The starting design is an 85-residue minibinder that lies along a beta strand of its target, a SAM-dependent methyltransferase from Bacilli, or possibly one domain of it. Every structure and outcome here is computed, with no experiment behind it.

Target sequence: EEGEVIALIKPQFEAGREAVGKNGIVRDAQTHQKILEDILSFAAQGGYDVLEVSYSPITGGEGNIEFLAHLRKVPESGTINSAINMAEVVSNAHEQFDHK

Starting binder: EYFKIDAEEGGRRYSFRFPKNAEGLQEFMDRVLRVLEREIGRRAVRSARMIVVVIRKSGRIVAFVVDENGNVRELELSPRELFRQ

Predicted starting complex, target first:
């Protein structure tokens, strides 16, 4: 059955131990971008087109910035929409939530 | 361009449109998270490792909540609750 998929990406669960800060919070923009790129590339290889990426409207319970991905299942390997600028998504998230 | 959700519950039909852009994703997920907090509690939602929402062509909306241990909880979300004003 075809459908749309929306995933909430929580970087604190995807980062390596050395990237996790105090209290399990990931705050580094470069780490956020790396995690996004890895997860979305993995999803594309798994047969999903990556249509859109955004940051979550709220942070996690401990202040972690979280991200949203809109995916669509395809028969073979998928692709990441070339219009997506992951660095910009991460930058916008930090502008929204940093200093809070 | 719009992401359309057609659903039926209680003999009534619901139709919603979300822009296929970042703002539309944010609005949809905000509604989903609110319903999930009511169903399984705020702690469970905040501690979940992953939350995946599948919107079927049939209009059925199913959330998969993966907890810290990798256990998956499947919940069908009510369109009525999701789109309550």
């Amino acid at each position: 059955e075809e459908g749309e998929v929306i995933a909430l990406i929580k970087p604190q669960f995807e980062a390596g131990r050395e990237a996790v800060g105090k209290n399990g919070i990931v705050r580094d923009a470069q780490t956020h971008q790396k995690i996004l790129e890895d997860i979305l590339s993995f999803a594309a290889q798994g047969g999903y087109d990556v249509l859109e990426v955004s940051y979550s409207p709220i942070t996690g319970g401990e202040g972690n910035i979280e991200f949203l991905a809109h995916l669509r299942k395809v028969p073979e390997s998928g692709t990441i929409n070339s219009a997506i600028n992951m660095a910009e998504v991460v930058s916008n998230a930090h502008e929204q939530f940093d200093h809070k | 361009e719009y992401f359309k959700i057609d659903a039926e519950e209680g003999g009534r039909r619901y139709s919603f449109r979300f822009p296929k852009n970042a703002e539309g994703l944010q609005e949809f997920m905000d509604r989903v998270l609110r319903v999930l907090e009511r169903e399984i509690g705020r702690r469970a939602v905040r501690s979940a490792r992953m939350i995946v929402v599948v919107i079927r062509k049939s209009g059925r909306i199913v959330a998969f909540v993966v907890d810290e241990n990798g256990n998956v909880r499947e919940l069908e979300l009510s369109p009525r609750e999701l789109f309550r004003q």

The binder's third strand pairs with the target through backbone hydrogen bonds, from Ile51, Val53 and Ile55 to target Leu8, Ile6 and Glu4. Its first helix covers target Ile6 and Leu68, while its Phe3 rests on target Glu4 and His70. Each candidate mutates the best binder so far, called the reference.

Binder Arg46 only grazes target Lys10, and Ser47 grazes target Phe13. Which way do histidine in place of Arg46 and aspartate in place of Ser47 shift predicted affinity? Neither way, so the reference stays. His46 makes a backbone hydrogen bond to target Lys10, but Asp47 hardly reaches the target, suggesting that these side chains are peripheral.

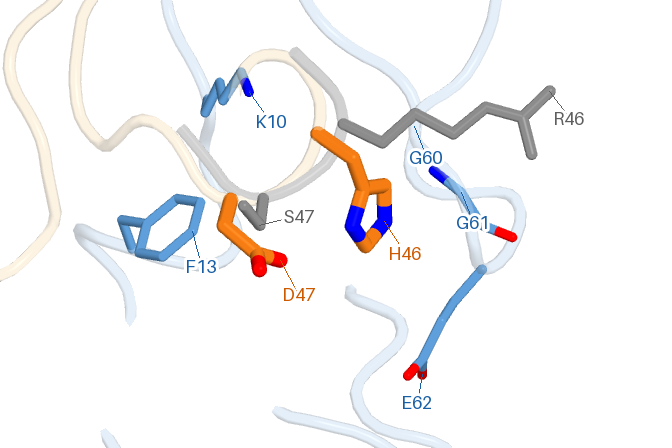
Histidine in place of Arg46 and aspartate in place of Ser47 near target Lys10 and Phe13, with old side chains gray, new ones orange and target residues blue. Throughout, dashed lines are the polar contacts of just the one model drawn; the text counts only contacts that most of the models share.

Binder Leu25 and Phe28 both pack against target Ile6, Leu25 also meets target Leu68, and Phe64 has no steady contact. How do isoleucine in place of both Leu25 and Phe28, and lysine in place of Phe64, change affinity? They probably raise it, and this becomes the reference. Ile25 adds target Glu52 and His70, Ile28 keeps target Ile6, and Lys64 stays clear. Binder Lys20 also gains a salt bridge to target Glu4. The helix may sit more snugly, though no single mutation can be credited.

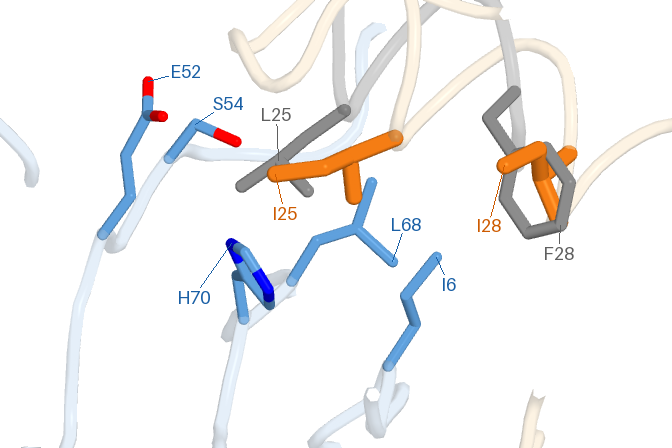
Isoleucine in place of Leu25 and Phe28, near target Ile6, Glu52, Leu68 and His70.

Binder Gln26 lies on target Pro57 and Leu68, Arg49 on target Phe13 with a salt bridge to Glu14, and Ile51 on target Leu8. Are asparagine in place of both Gln26 and Ile51, and histidine in place of Arg49, likely to strengthen binding? No, they are probably neutral. All keep their packing, and a hydrogen bond from Asn51 to target Lys10 may offset the lost salt bridge.

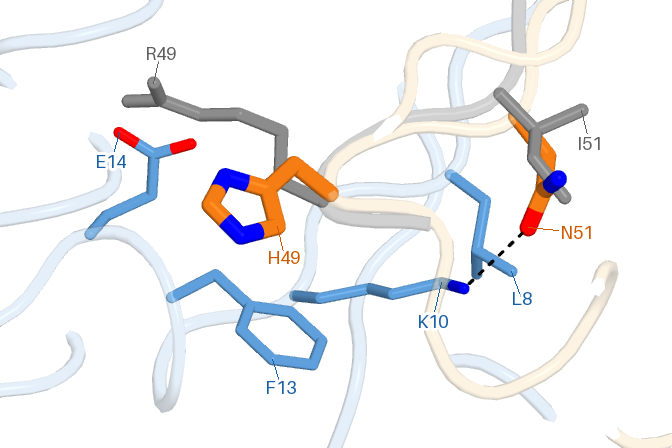
Asparagine in place of Ile51 and histidine in place of Arg49, near target Leu8, Lys10, Phe13 and Glu14.

With those same contacts in the reference, which way does affinity move with arginine in place of both Gln26 and Ile51, and leucine in place of Arg49? Downward, the prediction says. Arg26 hydrogen-bonds to target Ser54 and Arg51 pairs with target Glu66, while Leu49 cannot bridge to target Glu14. Binder Phe3 and Met29 both slip off target Ile6, so the new polar contacts may come at the cost of hydrophobic packing.

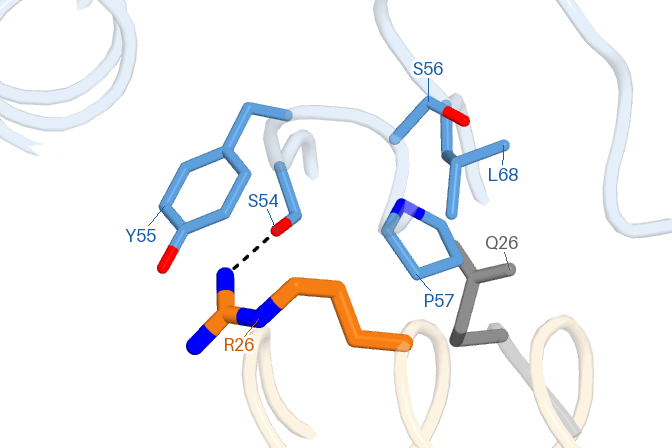
Arginine in place of Gln26, near target Ser54, Tyr55, Pro57 and Leu68.

Binder Ala22 brushes target Glu52 and Ser54, Leu33 packs on target Leu8, and Lys57 forms a salt bridge with target Glu2. What do valine in place of Ala22, histidine in place of Leu33 and phenylalanine in place of Lys57 do to affinity? They probably leave it unchanged. Val22 settles against the same neighbors, His33 moves to target Ile58, and Phe57 trades the salt bridge for packing on target Glu2 and Gly3. Gains and losses seem to cancel.

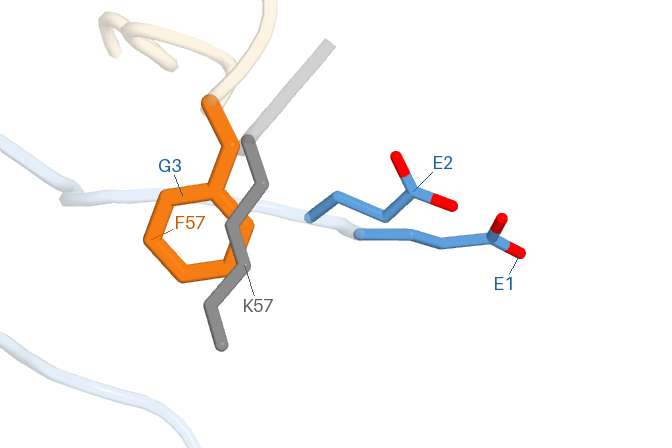
Phenylalanine in place of Lys57, beside target Glu1, Glu2 and Gly3.

Binder Lys20 packs on target Glu4 and His70 and bridges to the glutamate, but sits near positively charged target Arg72. Binder Glu68 has no steady partner. Are methionine in place of Lys20 and glutamine in place of Glu68 likely to strengthen binding? Yes, and both enter the reference. Met20 keeps the packing without the charge, and Gln68 reaches target Phe13. Relief of repulsion, the added contact or both may outweigh the lost salt bridge.

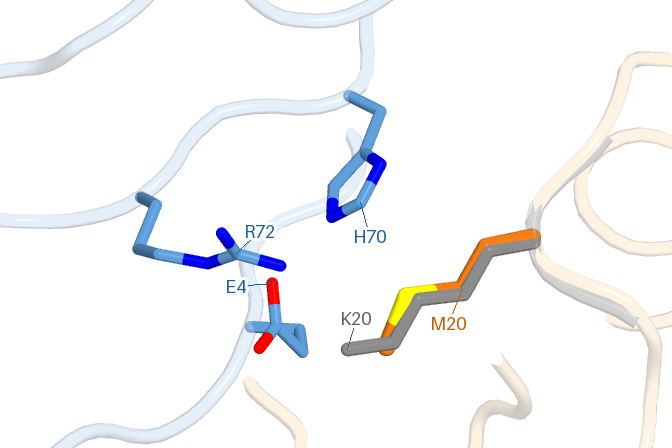
Methionine in place of Lys20, near target Glu4, His70 and Arg72.

Binder Ile51 and Val53 pair with target Leu8 and Ile6. In which direction do phenylalanine in place of Ile51 and threonine in place of Val53 push affinity? It likely drops. The backbone bonds survive and Phe51 reaches target Lys10, but binder Leu33 loses target Leu8. A bulky ring or a polar hydroxyl may unsettle the packing between strand and helix.

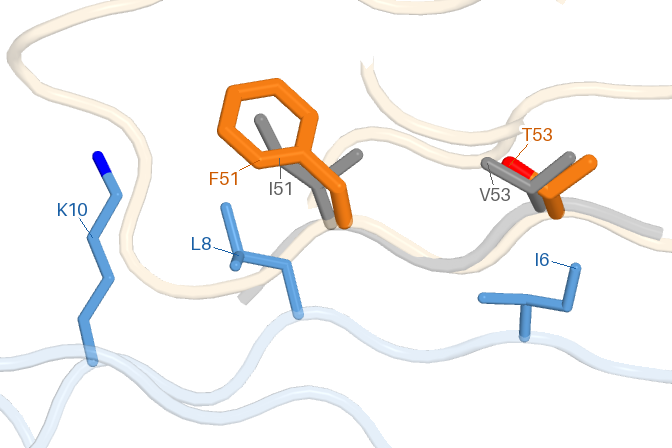
Phenylalanine in place of Ile51 and threonine in place of Val53, along target Ile6, Leu8 and Lys10.

Binder Phe3 rests on target Glu4, Ile6 and His70, and Arg46 now makes a backbone hydrogen bond to target Lys10. How do tyrosine in place of Phe3 and alanine in place of Arg46 change affinity? They probably lower it. Both keep their contacts, and Tyr3 even adds a hydrogen bond to target His70, so the contacts do not explain the decline.

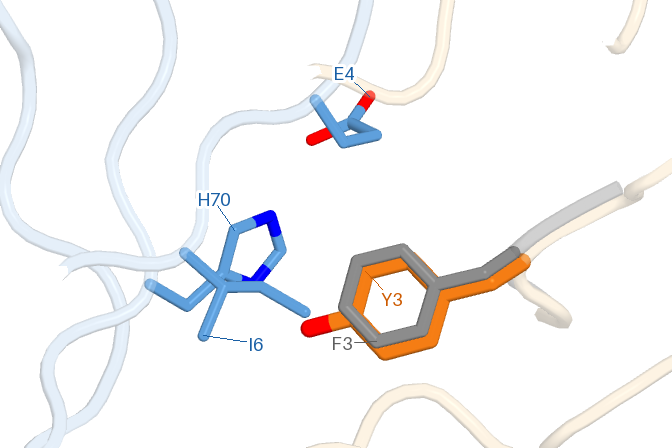
Tyrosine in place of Phe3, against target Glu4, Ile6 and His70.

Binder Ile28 packs on target Ile6, while Lys64 just skims target Glu2. Are glutamate in place of Ile28 and arginine in place of Lys64 likely to strengthen binding? No, they probably weaken it greatly, and the binder can no longer be placed with confidence. Glutamate is the likelier cause, since burying a charge against a hydrophobic side chain is costly, but it is not tested alone.

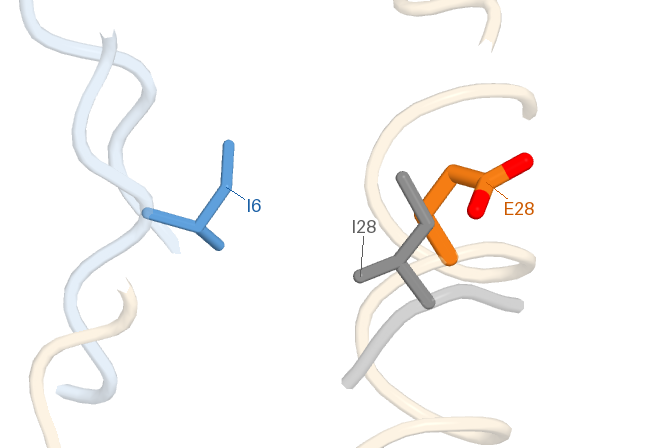
Glutamate in place of Ile28, with target Ile6.

Binder Arg49 lies on target Phe13, and Val53 meets target Ile6 through its backbone. Where does affinity go with tyrosine in place of Arg49 and leucine in place of Val53? Likely down. Tyr49 hydrogen-bonds to target Glu14 and Leu53 packs on target Ile6, but binder Met29 and Leu33 lose target Ile6 and Leu8, respectively. As with threonine, replacing Val53 coincides with looser helix packing, hinting that valine fits this space well.

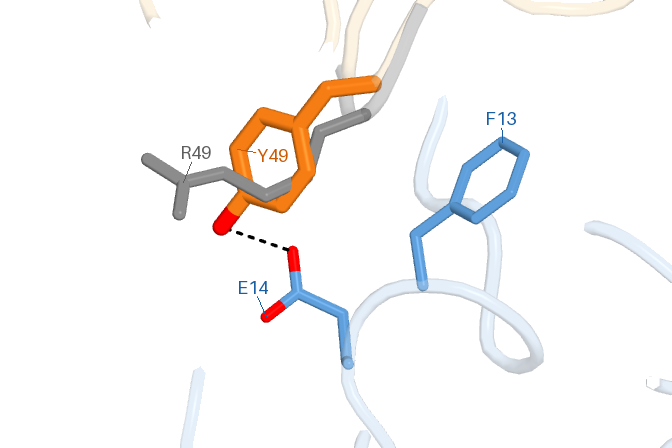
Tyrosine in place of Arg49, beside target Phe13 and Glu14.

Binder Val52 lightly touches target Val5, Ile6 and Ala7, as Arg56 does target Glu1 and Gly3. How do tryptophan in place of Val52 and tyrosine in place of Arg56 affect affinity? Probably very little, so they are not kept. Trp52 spreads over target Val5, Ala7, Tyr48 and Leu71, and Tyr56 packs on target Glu1 and Glu2. The contacts leave it unclear why so much added surface brings no gain.

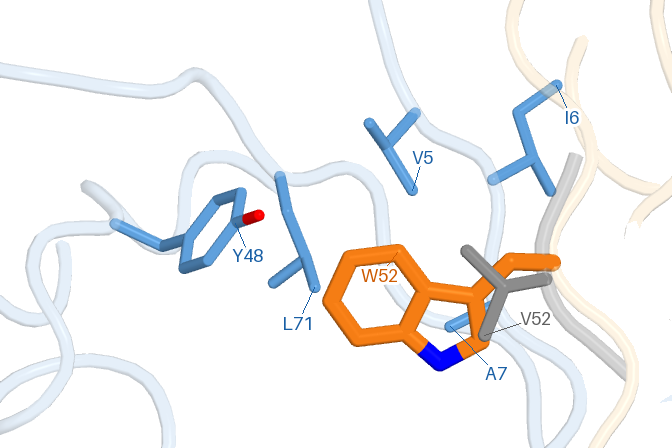
Tryptophan in place of Val52, among target Val5, Ala7, Tyr48 and Leu71.

Binder Ile25 touches target Ile6, Glu52, Leu68 and His70. Through backbone bonds, Ala48 holds target Lys10 and Ile55 holds target Gly3 and Glu4. Are tyrosine in place of Ile25, tryptophan in place of Ala48 and asparagine in place of Ile55 likely to strengthen binding? No, a large loss is predicted. Trp48 keeps its bond, but Tyr25 leaves target Ile6 and Leu68 while hydrogen-bonding to His70, and Asn55 loses its strand pairing. An oversized ring and a poor strand former could each contribute.

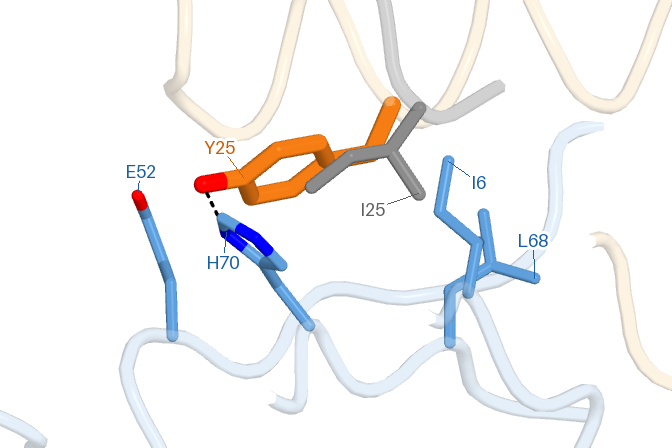
Tyrosine in place of Ile25, near target Ile6, Glu52, Leu68 and His70.

Binder Phe3 covers target Glu4, Ile6 and His70, and Leu33 covers target Leu8. Which way do methionine in place of Phe3 and glutamine in place of Leu33 shift affinity? Likely downward. Met3 retains only target Glu4, and Gln33 scarcely meets target Leu8. Both leave hydrophobic surface less covered, a plausible cost.

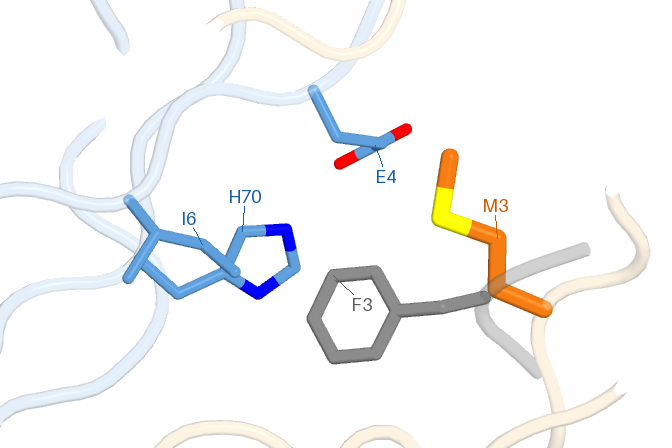
Methionine in place of Phe3, near target Glu4, Ile6 and His70.

Binder Ala22 skims target Glu52 and Ser54, Gln26 packs on target Pro57 and Leu68 and bonds to the backbone of target Tyr55, and Ile51 lies on target Leu8. How do leucine in place of Ala22, serine in place of Gln26 and arginine in place of Ile51 change affinity? They probably lower it sharply. Leu22 and Ser26 make only glancing contact. Arg51 again pairs with target Glu66 but also crowds target Lys10, which loses its bonds to the backbone of binder Val45 and Ala48. Charge repulsion may be part of the cause.

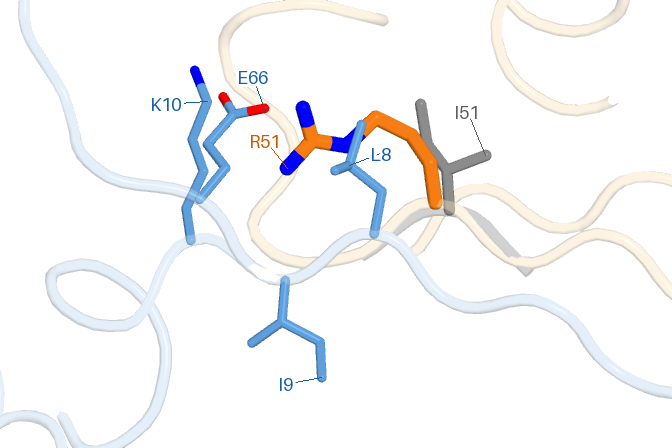
Arginine in place of Ile51, near target Leu8, Lys10 and Glu66.

Binder Phe3 and Ile25 share target Ile6 and His70, with Phe3 also on target Glu4 and Ile25 on target Glu52 and Leu68. Are tyrosine in place of Phe3 and threonine in place of Ile25 likely to strengthen binding? Yes, likely, making this the reference. Tyr3 keeps the ring's contacts, while Thr25 touches only target Ile6 and Leu68. Tyrosine earlier accompanied a decline, so the smaller threonine, or the pairing, may matter, although the contacts offer no clear reason.

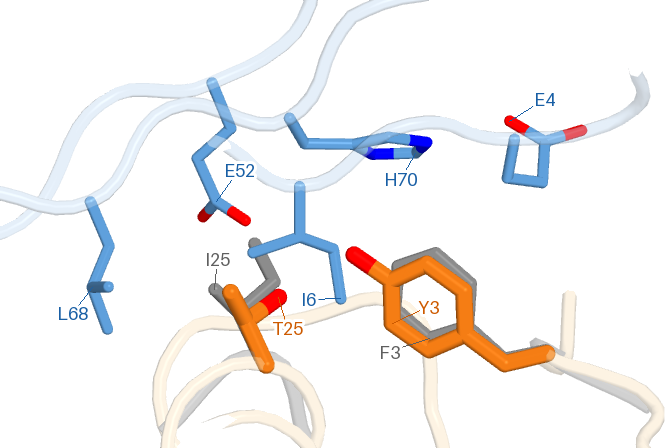
Tyrosine in place of Phe3 and threonine in place of Ile25, near target Glu4, Ile6, Leu68 and His70.

Binder Ala48 bonds through its backbone to target Lys10, and Val52 grazes target Val5, Ile6 and Ala7. Which way do tyrosine in place of Ala48 and threonine in place of Val52 move affinity? Neither, as it is likely unchanged. Tyr48 keeps a bond that needs no particular side chain, and Thr52 rests on target Ala7. Both positions appear tolerant.

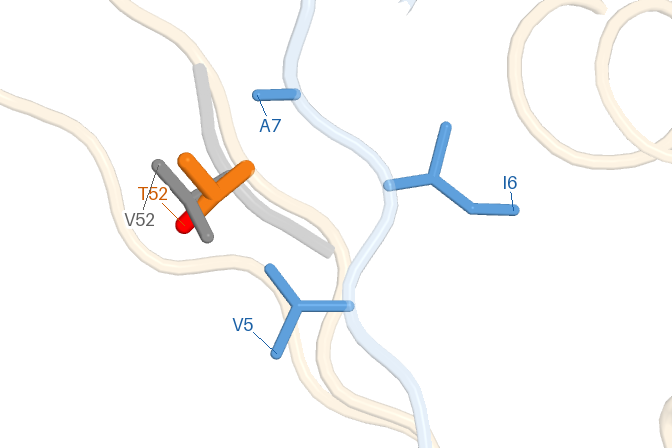
Threonine in place of Val52, beside target Val5, Ile6 and Ala7.

Binder Tyr3 sits on target Glu4, Ile6 and His70, Asn21 brushes target Glu52, and Thr25 meets target Ile6 and Leu68. How do phenylalanine in place of Tyr3, arginine in place of Asn21 and leucine in place of Thr25 change affinity? They probably lower it. Phe3 packs as tyrosine does, Arg21 finds no steady partner, and Leu25 adds target Glu52 and His70. This fits a preference for the tyrosine and threonine pair, though the arginine could also be responsible.

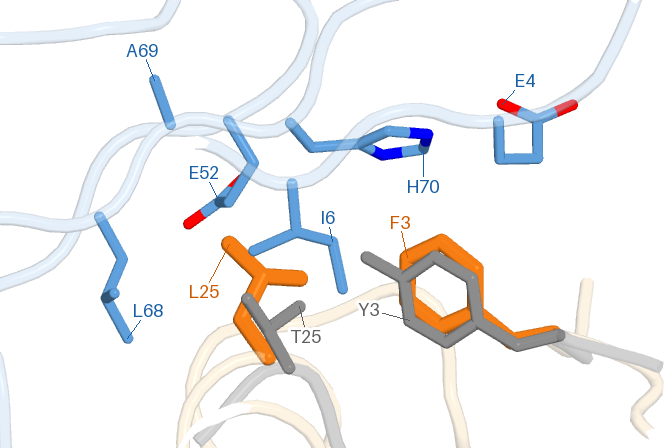
Leucine in place of Thr25 and phenylalanine in place of Tyr3, near target Glu4, Ile6, Glu52, Leu68 and His70.

Binder Tyr3 covers target Glu4, Ile6 and His70, and Arg49 packs on target Phe13 and Glu14. Are arginine in place of Tyr3 and serine in place of Arg49 likely to strengthen binding? No, they probably weaken it severely. Arg3 forms a salt bridge with target Glu4 but abandons Ile6 and His70, and Ser49 keeps only target Phe13. A charge pair seems a poor substitute for the lost packing.

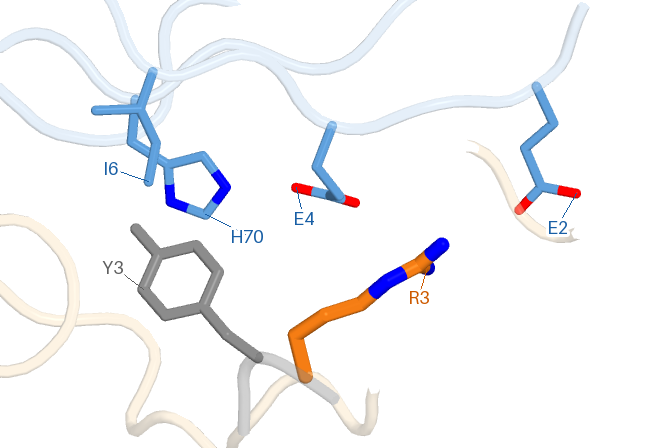
Arginine in place of Tyr3, near target Glu4, Ile6 and His70.

The best design overall carries Tyr3, Met20, Thr25, Ile28, Lys64 and Gln68. It is predicted to bind far better than the start, with a confidently modelled interface.

Final binder: EYYKIDAEEGGRRYSFRFPMNAEGTQEIMDRVLRVLEREIGRRAVRSARMIVVVIRKSGRIVAKVVDQNGNVRELELSPRELFRQ

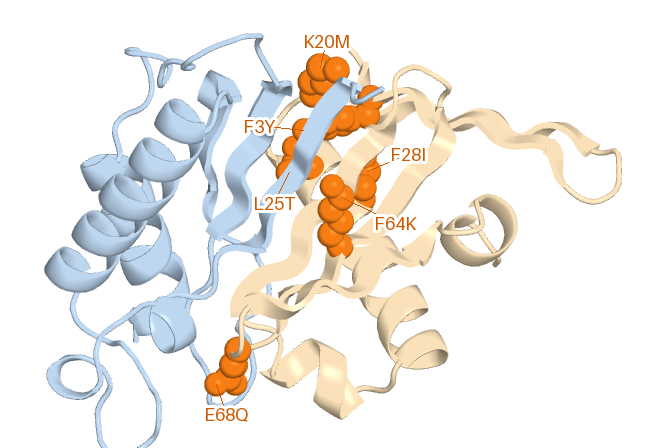
The whole final complex, with the target pale blue, the binder pale orange and side chains that differ from the start as orange spheres.

The predictions favor a binder that pairs its backbone with the target strand from Gly3 to Leu8, using beta-branched Ile51, Val53 and Ile55, and offers backbone hydrogen bonds to target Lys10. Over target Ile6, Leu8 and Leu68, they favor hydrophobic side chains at binder positions 28, 29 and 33, with a compact threonine at 25. They also favor an aromatic ring at binder position 3, uncharged methionine at 20, and glutamine at 26 reaching target Tyr55 and Pro57. Binder Arg49 and Gln68 cover target Phe13, while binder positions 48 and 52 seem to accept varied side chains.

Most mutations come in groups, so individual blame is uncertain. Still, the predictions argue against charge at binder positions 3, 28 and 51, a large ring at 25, and any new polar contact that costs strand pairing or cover over target Ile6.